# A nanobody against a peptidase C39-like protein

The target is a peptidase C39-like domain-containing protein from Morganellaceae.

Target sequence: MTTNHLAFPQSYPRTYEIPGFRESFQKQQKSNWCWIATTAAVTNYYTTTMGLKDKIYWKQCELYDQCVSNSYNNSSCYSLEDNSIHNRTGNPAVAMSHTFIFREKFRYIATGPVLDAVDRNTPPIVGFNFYPTDSTRVIGKHVVTIFGYQEDGKWLIADPNLDEVQFFTPEQLQKMGIFLAEVFYSMPPPFQ

Starting nanobody, numbered sequentially along the chain: QVQLVESGGGLVQAGGSLRLSCAASRRTSSIFGMAWFRQAPGKEREFVAKIQWKSGSTTYGDSVKGRFTISRDKGKNTVYLQMDSLKPEDTAVYYCAAFSLEEGDGTLRARYYWGQGTQVTVSS

A model of the two together, with the target as the first chain:
């Protein structure tokens, strides 16, 4: 059954925020790097909260280079401009796999598993589709990290394109033409 | 379904070299990458090196960078770890790992396969 007729819950049993995630937030360094910035933030969150001694902190450019099979001579770490050939969209699952934090991806609209991931301190990366007000055509895609929720149904949203945490219910996002399209679940890496 | 068999461990003096091998029991067409991890007694498992299966791109842990080299032989479904300039601190059980990305009906799931480990002991 693929019919989606579920209403989002009007309230949650508690307010919760994943401890320590805010300190790992990263604003995207290039306009198309939301998939890189969210991955870097989540992997560095795991590194920090697990107390890893000899740890790999990913710079966005280093992560990007792993994802696109760049040659040594074409490293994105030497590009300072947004209009560079390195300003590309990409697959969050690939970026997450390179940092050993990818667990699972789903293409459906369900809030329960998202809240469960937050409860377990395993921040999910959530993909949204943007629609114009008078069309069913997708005009954009974006990924953010969900790292908390409030009793009133709002999610705590770390958007790498913005400076501040956003607070919206899924219904509020939907009224703005922003629809949950996919969820990339994370897990701690299998090492210290 | 993938089985990993490590070999090449042993006792070596500080400053010496050792080469570890890890053979996969099946074709690695679904394998995203392979890696080496190590665990010393009483310590947590530590990342050593990884290699992306398709491209050959490599990543190393800071403690081994410049001394260890990961490589692969796609024809033999085998990954290698060349360990040079060994130190007593490199003493550990070394584990081979493989990761695959497996598509299902509307899902994508990571899977990890681990070898049983091979002991490396570096004496002063």
């Amino acid at each position: 059954m693929t019919t989606n007729h579920l209403a989002f819950p009007q309230s949650y049993p508690r307010t919760y925020e994943i401890p320590g995630f805010r300190e790992s937030f990263q604003k995207q360094q290039k306009s198309n790097w939301c998939w890189i910035a969210t991955t870097a933030a989540v992997t560095n969150y795991y590194t920090t909260t697990m107390g890893l001694k000899d740890k790999i902190y990913w710079k966005q450019c280093e992560l990007y280079d792993q994802c696109v099979s760049n040659s040594y001579n074409n490293s994105s770490c030497y590009s300072l401009e947004d209009n560079s050939i390195h300003n590309r969209t990409g697959n969050p699952a690939v970026a997450m796999s390179h940092t050993f934090i990818f667990r699972e991806k789903f293409r459906y609209i369900a809030t329960g598993p998202v809240l469960d991931a937050v409860d377990r301190n395993t921040p999910p990366i959530v993909g949204f589709n943007f629609y114009p007000t008078d069309s069913t055509r997708v005009i954009g895609k974006h990924v953010v990290t969900i790292f908390g929720y409030q009793e009133d149904g709002k999610w705590l949203i770390a958007d790498p394109n913005l400076d501040e945490v956003q607070f919206f219910t899924p219904e509020q996002l939907q009224k703005m033409g922003i629809f949950l399209a996919e969820v990339f679940y994370s897990m701690p890496p299998p090492f210290q | 379904q993938v089985q990993l068999v490590e070999s090449g461990g042993g006792l070596v003096q500080a400053g010496g070299s050792l080469r570890l091998s890890c053979a996969a029991s099946r074709r690695t067409s679904s394998i995203f990458g392979m890696a080496w991890f190590r665990q010393a007694p009483g310590k947590e498992r530590e990342f050593v090196a990884k290699i992306q299966w398709k491209s050959g791109s490599t990543t190393y842990g800071d403690s081994v960078k410049g001394r260890f080299t990961i490589s692969r032989d796609k024809g033999k479904n085998t990954v290698y770890l060349q360990m040079d300039s060994l130190k007593p601190e490199d003493t550990a059980v070394y584990y081979c790992a493989a990761f695959s990305l497996e598509e299902g009906d509307g899902t994508l799931r990571a899977r990890y396969y681990w070898g049983q480990g091979t002991q490396v002991t570096v004496s002063s």

All structures and binding effects here are model predictions, and experiments might show otherwise.

## The CDR3 backbone and the CDR1 loop

With A110E introduced into CDR3 of the starting design, our initial reference, the predicted affinity falls sharply. Binder Ala110 rests against target Phe102 and Arg103, pairing with the Arg103 backbone as neighboring β-strands do. The glutamate variant cannot be placed reliably on the target, perhaps because a charged group is poorly tolerated beside an aromatic ring.

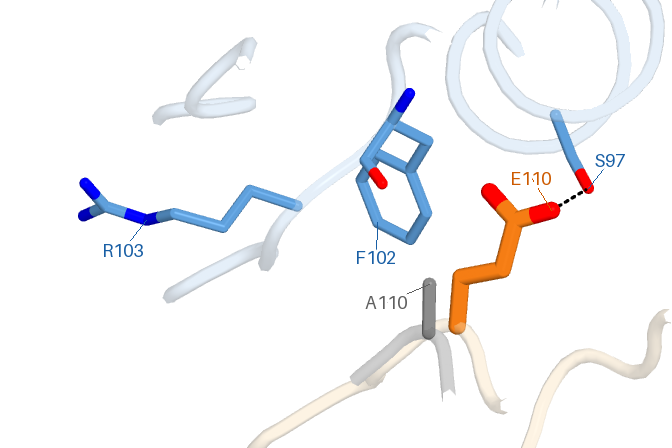
A110E is shown near target Ser97, Phe102 and Arg103, with the old side chain gray, the new one orange and target residues blue. Here and below, any dashes link polar atoms that lie close in one sampled model; a bond that most other predictions lack is treated as absent in the text.

The next design combines F99I, L108Y and R109P in CDR3, which greatly hurts modelled binding. In the reference, binder Phe99 touches target Phe100, Leu108 lies against target Phe102 and Lys105, and Arg109 forms a salt bridge with target Glu104. No dependable complex emerges. Proline removes a charge and constrains the backbone, but any of the substitutions could be responsible.

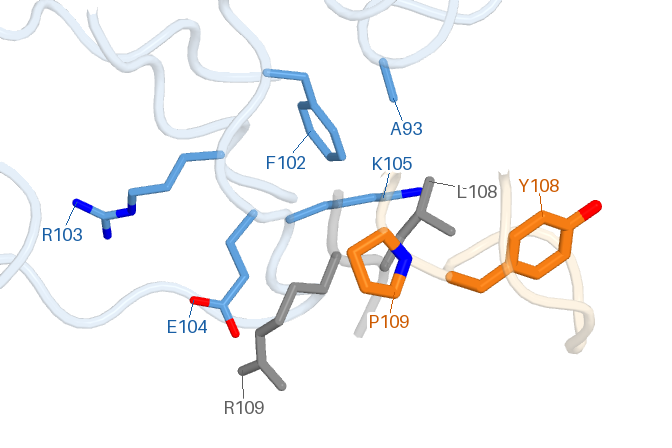
L108Y and R109P are shown with target Phe102, Arg103, Glu104 and Lys105.

The T28I variant, altered in CDR1, outperforms the reference in predicted binding. Neither threonine nor isoleucine makes lasting contact with the target. Elsewhere, binder Glu46 no longer sits near the like charge of target Asp54, which may help, but local contacts do not explain the gain. This design becomes the reference.

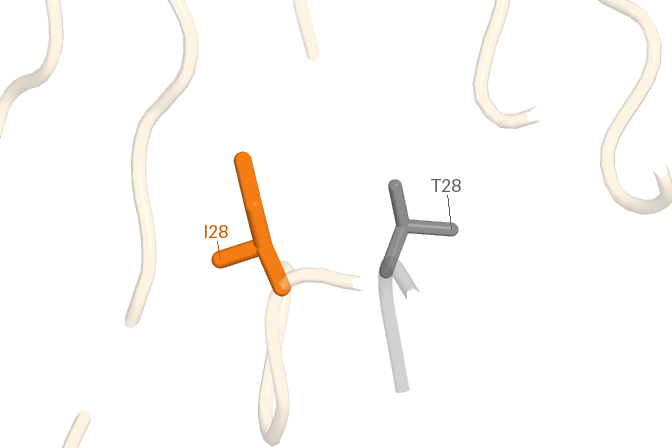
T28I is shown with the old binder laid onto the new pose and no target residue close enough to draw.

Following L108D in CDR3, the modelled complex is much less stable. Binder Leu108 covers target Phe102 and Lys105 and hydrogen-bonds to the Lys105 backbone. Aspartate might seem a partner for that lysine, yet the binder's position becomes uncertain. Nonpolar contact probably matters more here than an opposite charge.

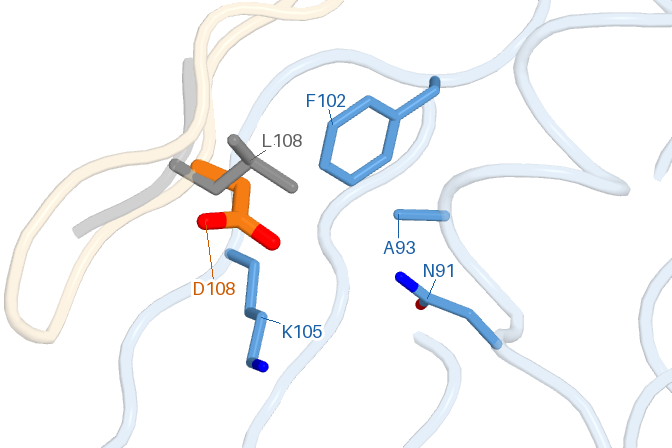
L108D is shown among target Asn91, Ala93, Phe102 and Lys105.

With R109N at the neighboring position, the computed affinity drops steeply. Binder Arg109 both lies along target Glu104 and pairs with its charge. Asparagine is shorter and neutral, and the design finds no convincing orientation, suggesting that the salt bridge helps secure CDR3.

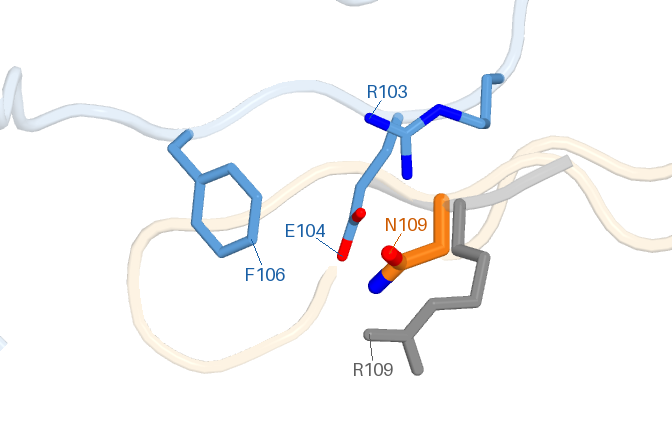
R109N is shown beside target Arg103, Glu104 and Phe106.

## CDR2 and the flanks of CDR3

Combining S55T in CDR2 with G106F and Y112D in CDR3 helps predicted binding. Binder Gly106 only brushes the target, whereas phenylalanine lies against target Tyr108 and forms a backbone hydrogen bond with target Arg107. Binder Glu103 also gains a salt bridge to that arginine.

Binder Asp112 gives up the tyrosine's contact with target Met187 and its hydrogen bond to the target Phe102 backbone, while Thr55 loses serine's faint touch on target Ser69. The extended strand pairing is a plausible source of the gain, although no substitution is tested alone. All three enter the reference.

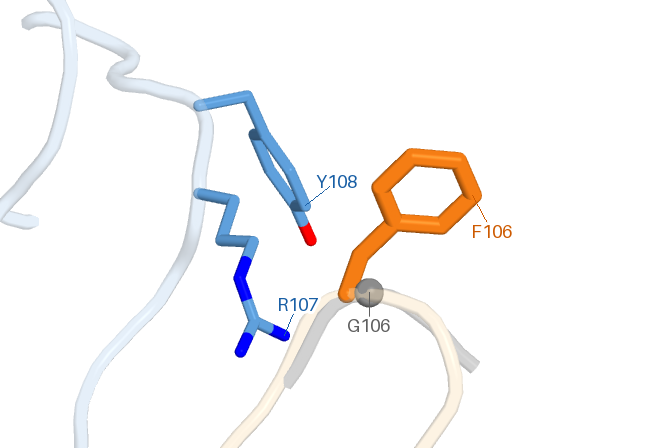
G106F is shown with target Arg107 and Tyr108.

The S57E variant, changed in CDR2, underperforms the reference in modelled binding. Binder Ser57 grazes target Gln66, while glutamate hydrogen-bonds to it and reaches target Tyr72. However, the binder shifts: its Phe32 trades target Val94 and His98 for Phe100, and its Phe37 leaves Phe100. The new contacts apparently do not repay that disturbance.

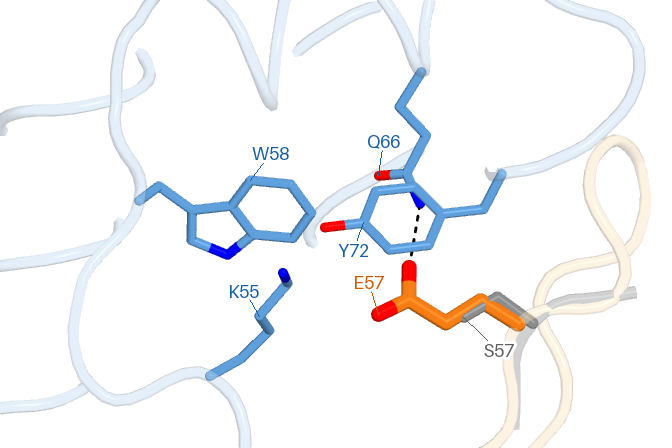
S57E is shown near target Lys55, Trp58, Gln66 and Tyr72, with the old binder laid onto the new pose.

Following F32Y in CDR1, K50Y in CDR2 and G104Q in CDR3, the complex is predicted to be far less stable. Binder Phe32 normally covers target Val94, Ser97 and His98. Binder Lys50 lies against target Trp58 and Phe100 and hydrogen-bonds to His98, while Gly104 just skims target Arg107. The variant has no trustworthy placement. Crowding by the bulkier side chains is possible, but their effects cannot be separated.

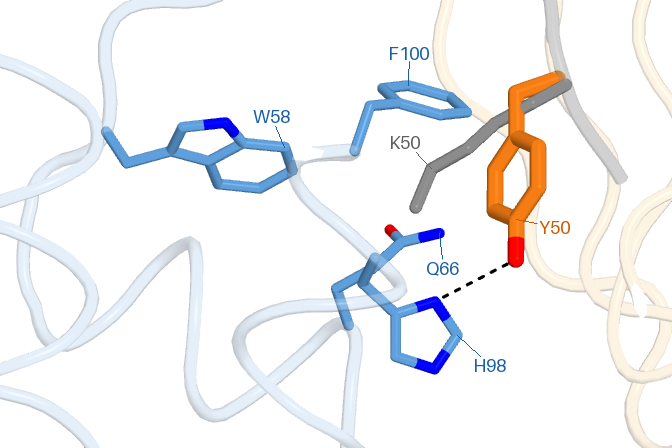
K50Y is shown among target Trp58, Gln66, His98 and Phe100.

## Around target His98, Phe100 and Phe102

With L108Y introduced alone, the predicted affinity falls greatly. Tyrosine preserves leucine's contacts with target Phe102 and Lys105, including the backbone bond. Farther away, binder Phe37 leaves target Phe100, and hydrogen bonds vanish from binder Lys50 to target His98 and from binder Thr59 to target Gln66. Binder Asp62 gains a backbone hydrogen bond to target Asp54, but brings like charges together. The larger, more polar side chain may unsettle the whole fit.

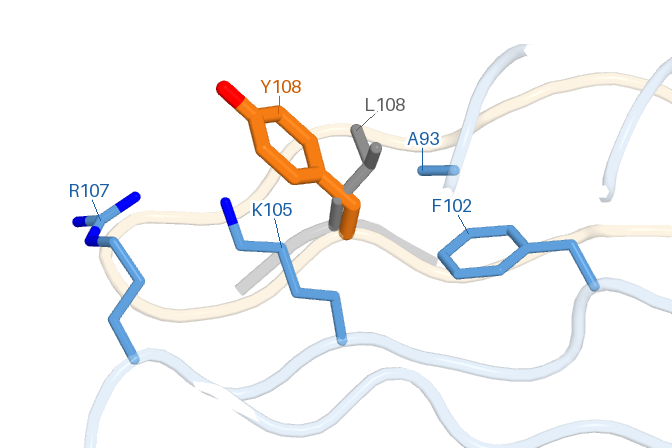
L108Y is shown with target Ala93, Phe102, Lys105 and Arg107.

A design carrying F32S, L108H and A110D severely hurts computed binding. Binder Phe32 covers the target helix around Ser97, and Leu108 and Ala110 both meet target Phe102. All become more polar, and no reliable binding geometry remains. Lost hydrophobic contact is a reasonable explanation, without singling out a position.

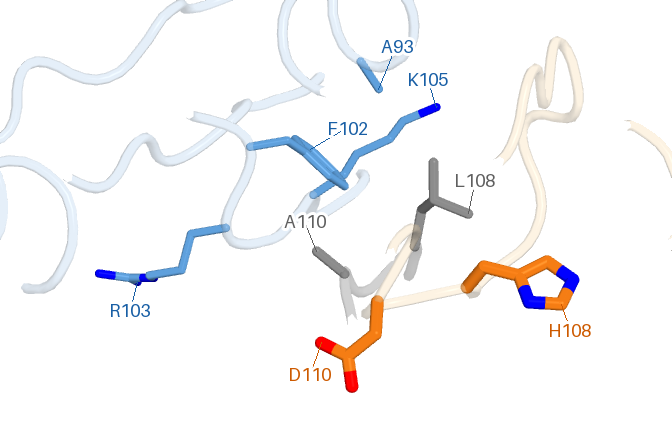
A110D and L108H are shown near target Ala93, Phe102, Arg103 and Lys105.

The variant with F99L, R109Y and A110E in CDR3 falls far short of the reference in predicted binding. It replaces the ring touching target Phe100, removes the charge paired with target Glu104, and puts an acid beside target Phe102. Its placement is again uncertain. A110E sufficed for a large predicted loss earlier, so little can be inferred about its companions.

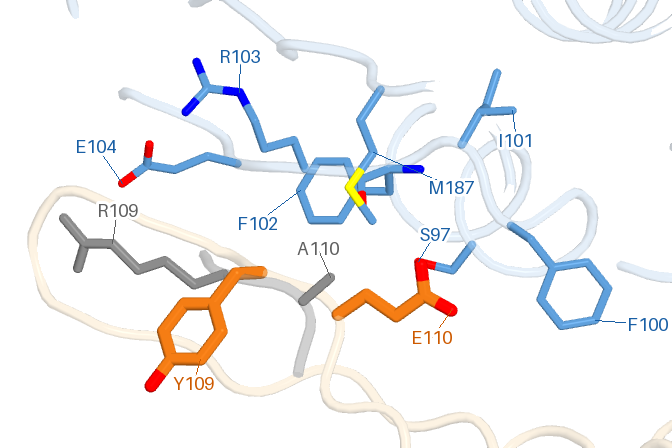
A110E and R109Y are shown with target Phe100, Phe102, Arg103, Glu104 and Met187.

Following L101V in CDR3, the modelled complex is much less stable. Valine still touches target Phe102, as leucine does, but the binder moves. Its Phe32 loses target Val94 and His98, and its Phe37 loses target Phe100, despite new contacts such as binder Phe99 with target Pro190. Leucine's extra reach may hold the surfaces at the spacing these rings need.

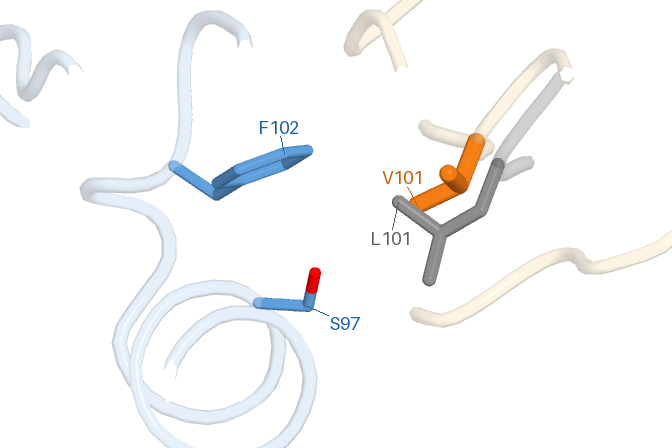
L101V is shown beside target Ser97 and Phe102.

With Q52R introduced into CDR2, the predicted affinity rises. Binder Gln52 hydrogen-bonds to target Gln66, including its backbone, and rests on target His98. Arginine keeps only the His98 contact. Its flat guanidinium group can stack with rings, which might suit histidine, but the contacts alone do not account for the improvement. The reference now includes Arg52.

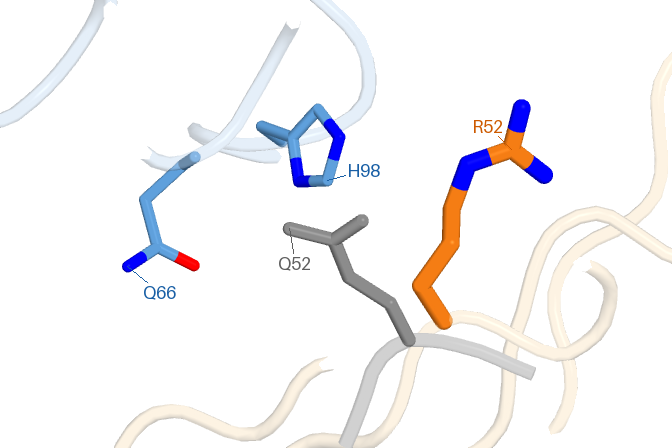
Q52R is shown with target Gln66 and His98.

A35Y, in CDR1, strongly hurts modelled binding. Both alanine and tyrosine touch target Phe100. With tyrosine, binder Phe99 gains contact with target Ser97, but binder Lys50 loses its hydrogen bond to target His98. Several binder side chains already surround Phe100, so there is probably little room for another ring.

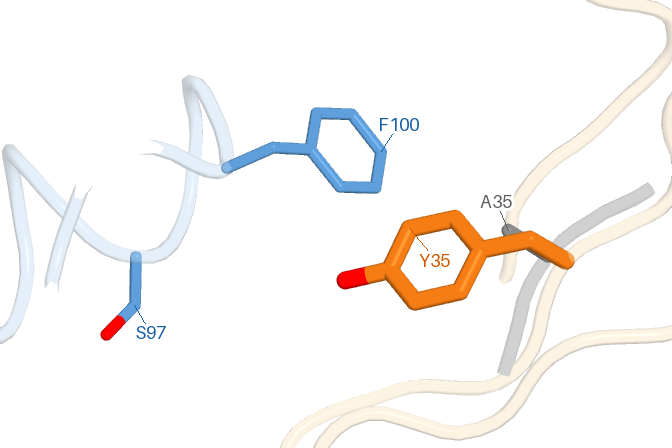
A35Y is shown near target Ser97 and Phe100.

## Along the target strand

The variant combining T59I in CDR2 with F106I and A110Y in CDR3 greatly underperforms the reference in predicted binding. Binder Ile59 touches target Trp58 and Gln66 but cannot supply threonine's hydrogen bond to Gln66. Binder Ile106 retains the contacts with target Arg107 and Tyr108, and Tyr110 keeps alanine's contacts while adding target Met187. The missing hydrogen bond, the lost ring at 106 or the bulk at 110 could each contribute.

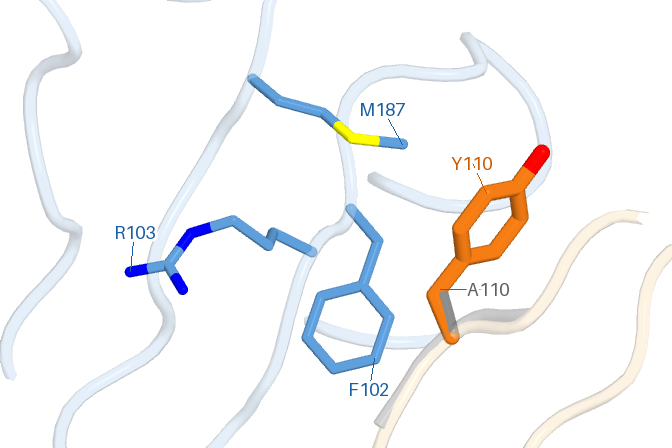
A110Y is shown with target Phe102, Arg103 and Met187.

Following L108F, the computed complex is less stable. Phenylalanine keeps leucine's contact with target Phe102 and its backbone bond to target Lys105, and also presses against target Ala93 and Lys105. The added contacts do not explain the decline. Taken with the tyrosine and aspartate results, it suggests that this site prefers a medium-sized aliphatic side chain.

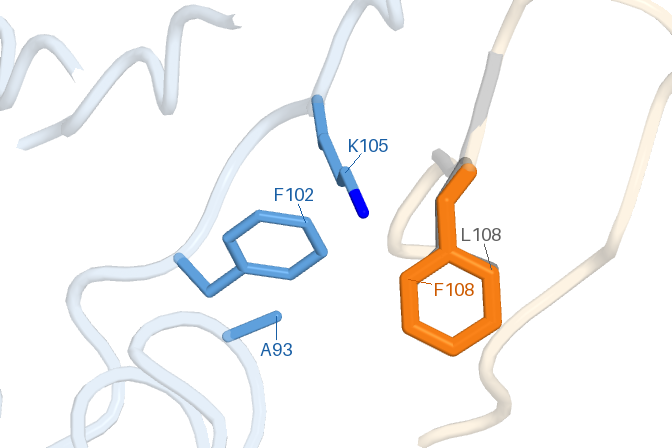
L108F is shown among target Ala93, Phe102 and Lys105.

With T107D introduced into CDR3, the predicted affinity falls sharply. Aspartate still touches target Phe106, as threonine does, but places a negative charge near target Glu104. Binder Ala35 also loses contact with target Phe100. Repulsion beside the glutamate that anchors binder Arg109 is a likely cause.

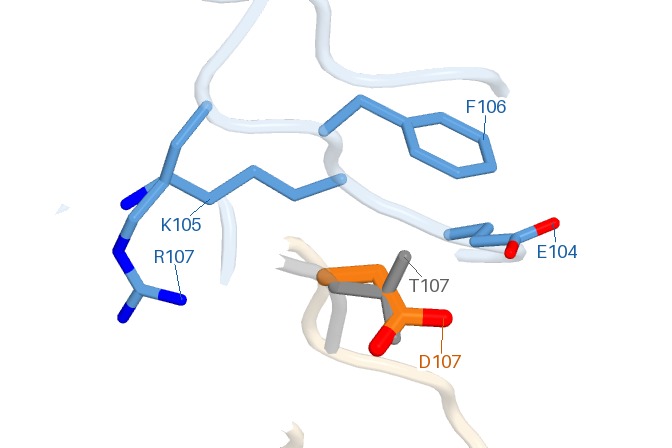
T107D is shown with target Glu104, Lys105, Phe106 and Arg107.

## What the target asks of a binder

The best design carries T28I, Q52R, S55T, G106F and Y112D. Its interface is modelled with confidence, and its predicted binding is far better than that of the starting nanobody.

Final sequence: QVQLVESGGGLVQAGGSLRLSCAASRRISSIFGMAWFRQAPGKEREFVAKIRWKTGSTTYGDSVKGRFTISRDKGKNTVYLQMDSLKPEDTAVYYCAAFSLEEGDFTLRARDYWGQGTQVTVSS

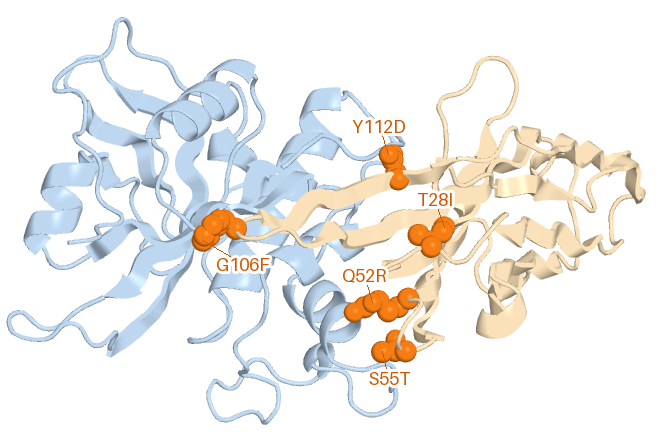
The whole final complex is shown with the target pale blue, the binder pale orange and side chains that differ from the start as orange spheres.

The predictions favor a CDR3 that pairs with the target backbone at Arg103, Lys105 and Arg107. On the binder, this stretch is best served by a small Ala110, a positive Arg109 facing target Glu104, an aliphatic Leu108 and a neutral Thr107. Binder Phe106 against target Tyr108 and binder Glu103 against target Arg107 extend it, though their separate contributions are untested.

They also favor closely fitted nonpolar contact around the target's aromatic residues. Binder Ala35, Phe37, Phe47 and Phe99 surround target Phe100, with the framework rings also meeting target Phe191, while binder Leu101 reaches target Phe102. Along the target helices, binder Phe32, Lys50 and Arg52 converge on His98, and binder Thr59 hydrogen-bonds to Gln66.

The predictions disfavor acids at binder positions 57, 107, 108 and 110, rings at 35 and 108, a shorter side chain at 101 and loss of the charge at 109. Extra local contacts are a poor guide, especially when they come at the expense of the fit around target His98 and Phe100.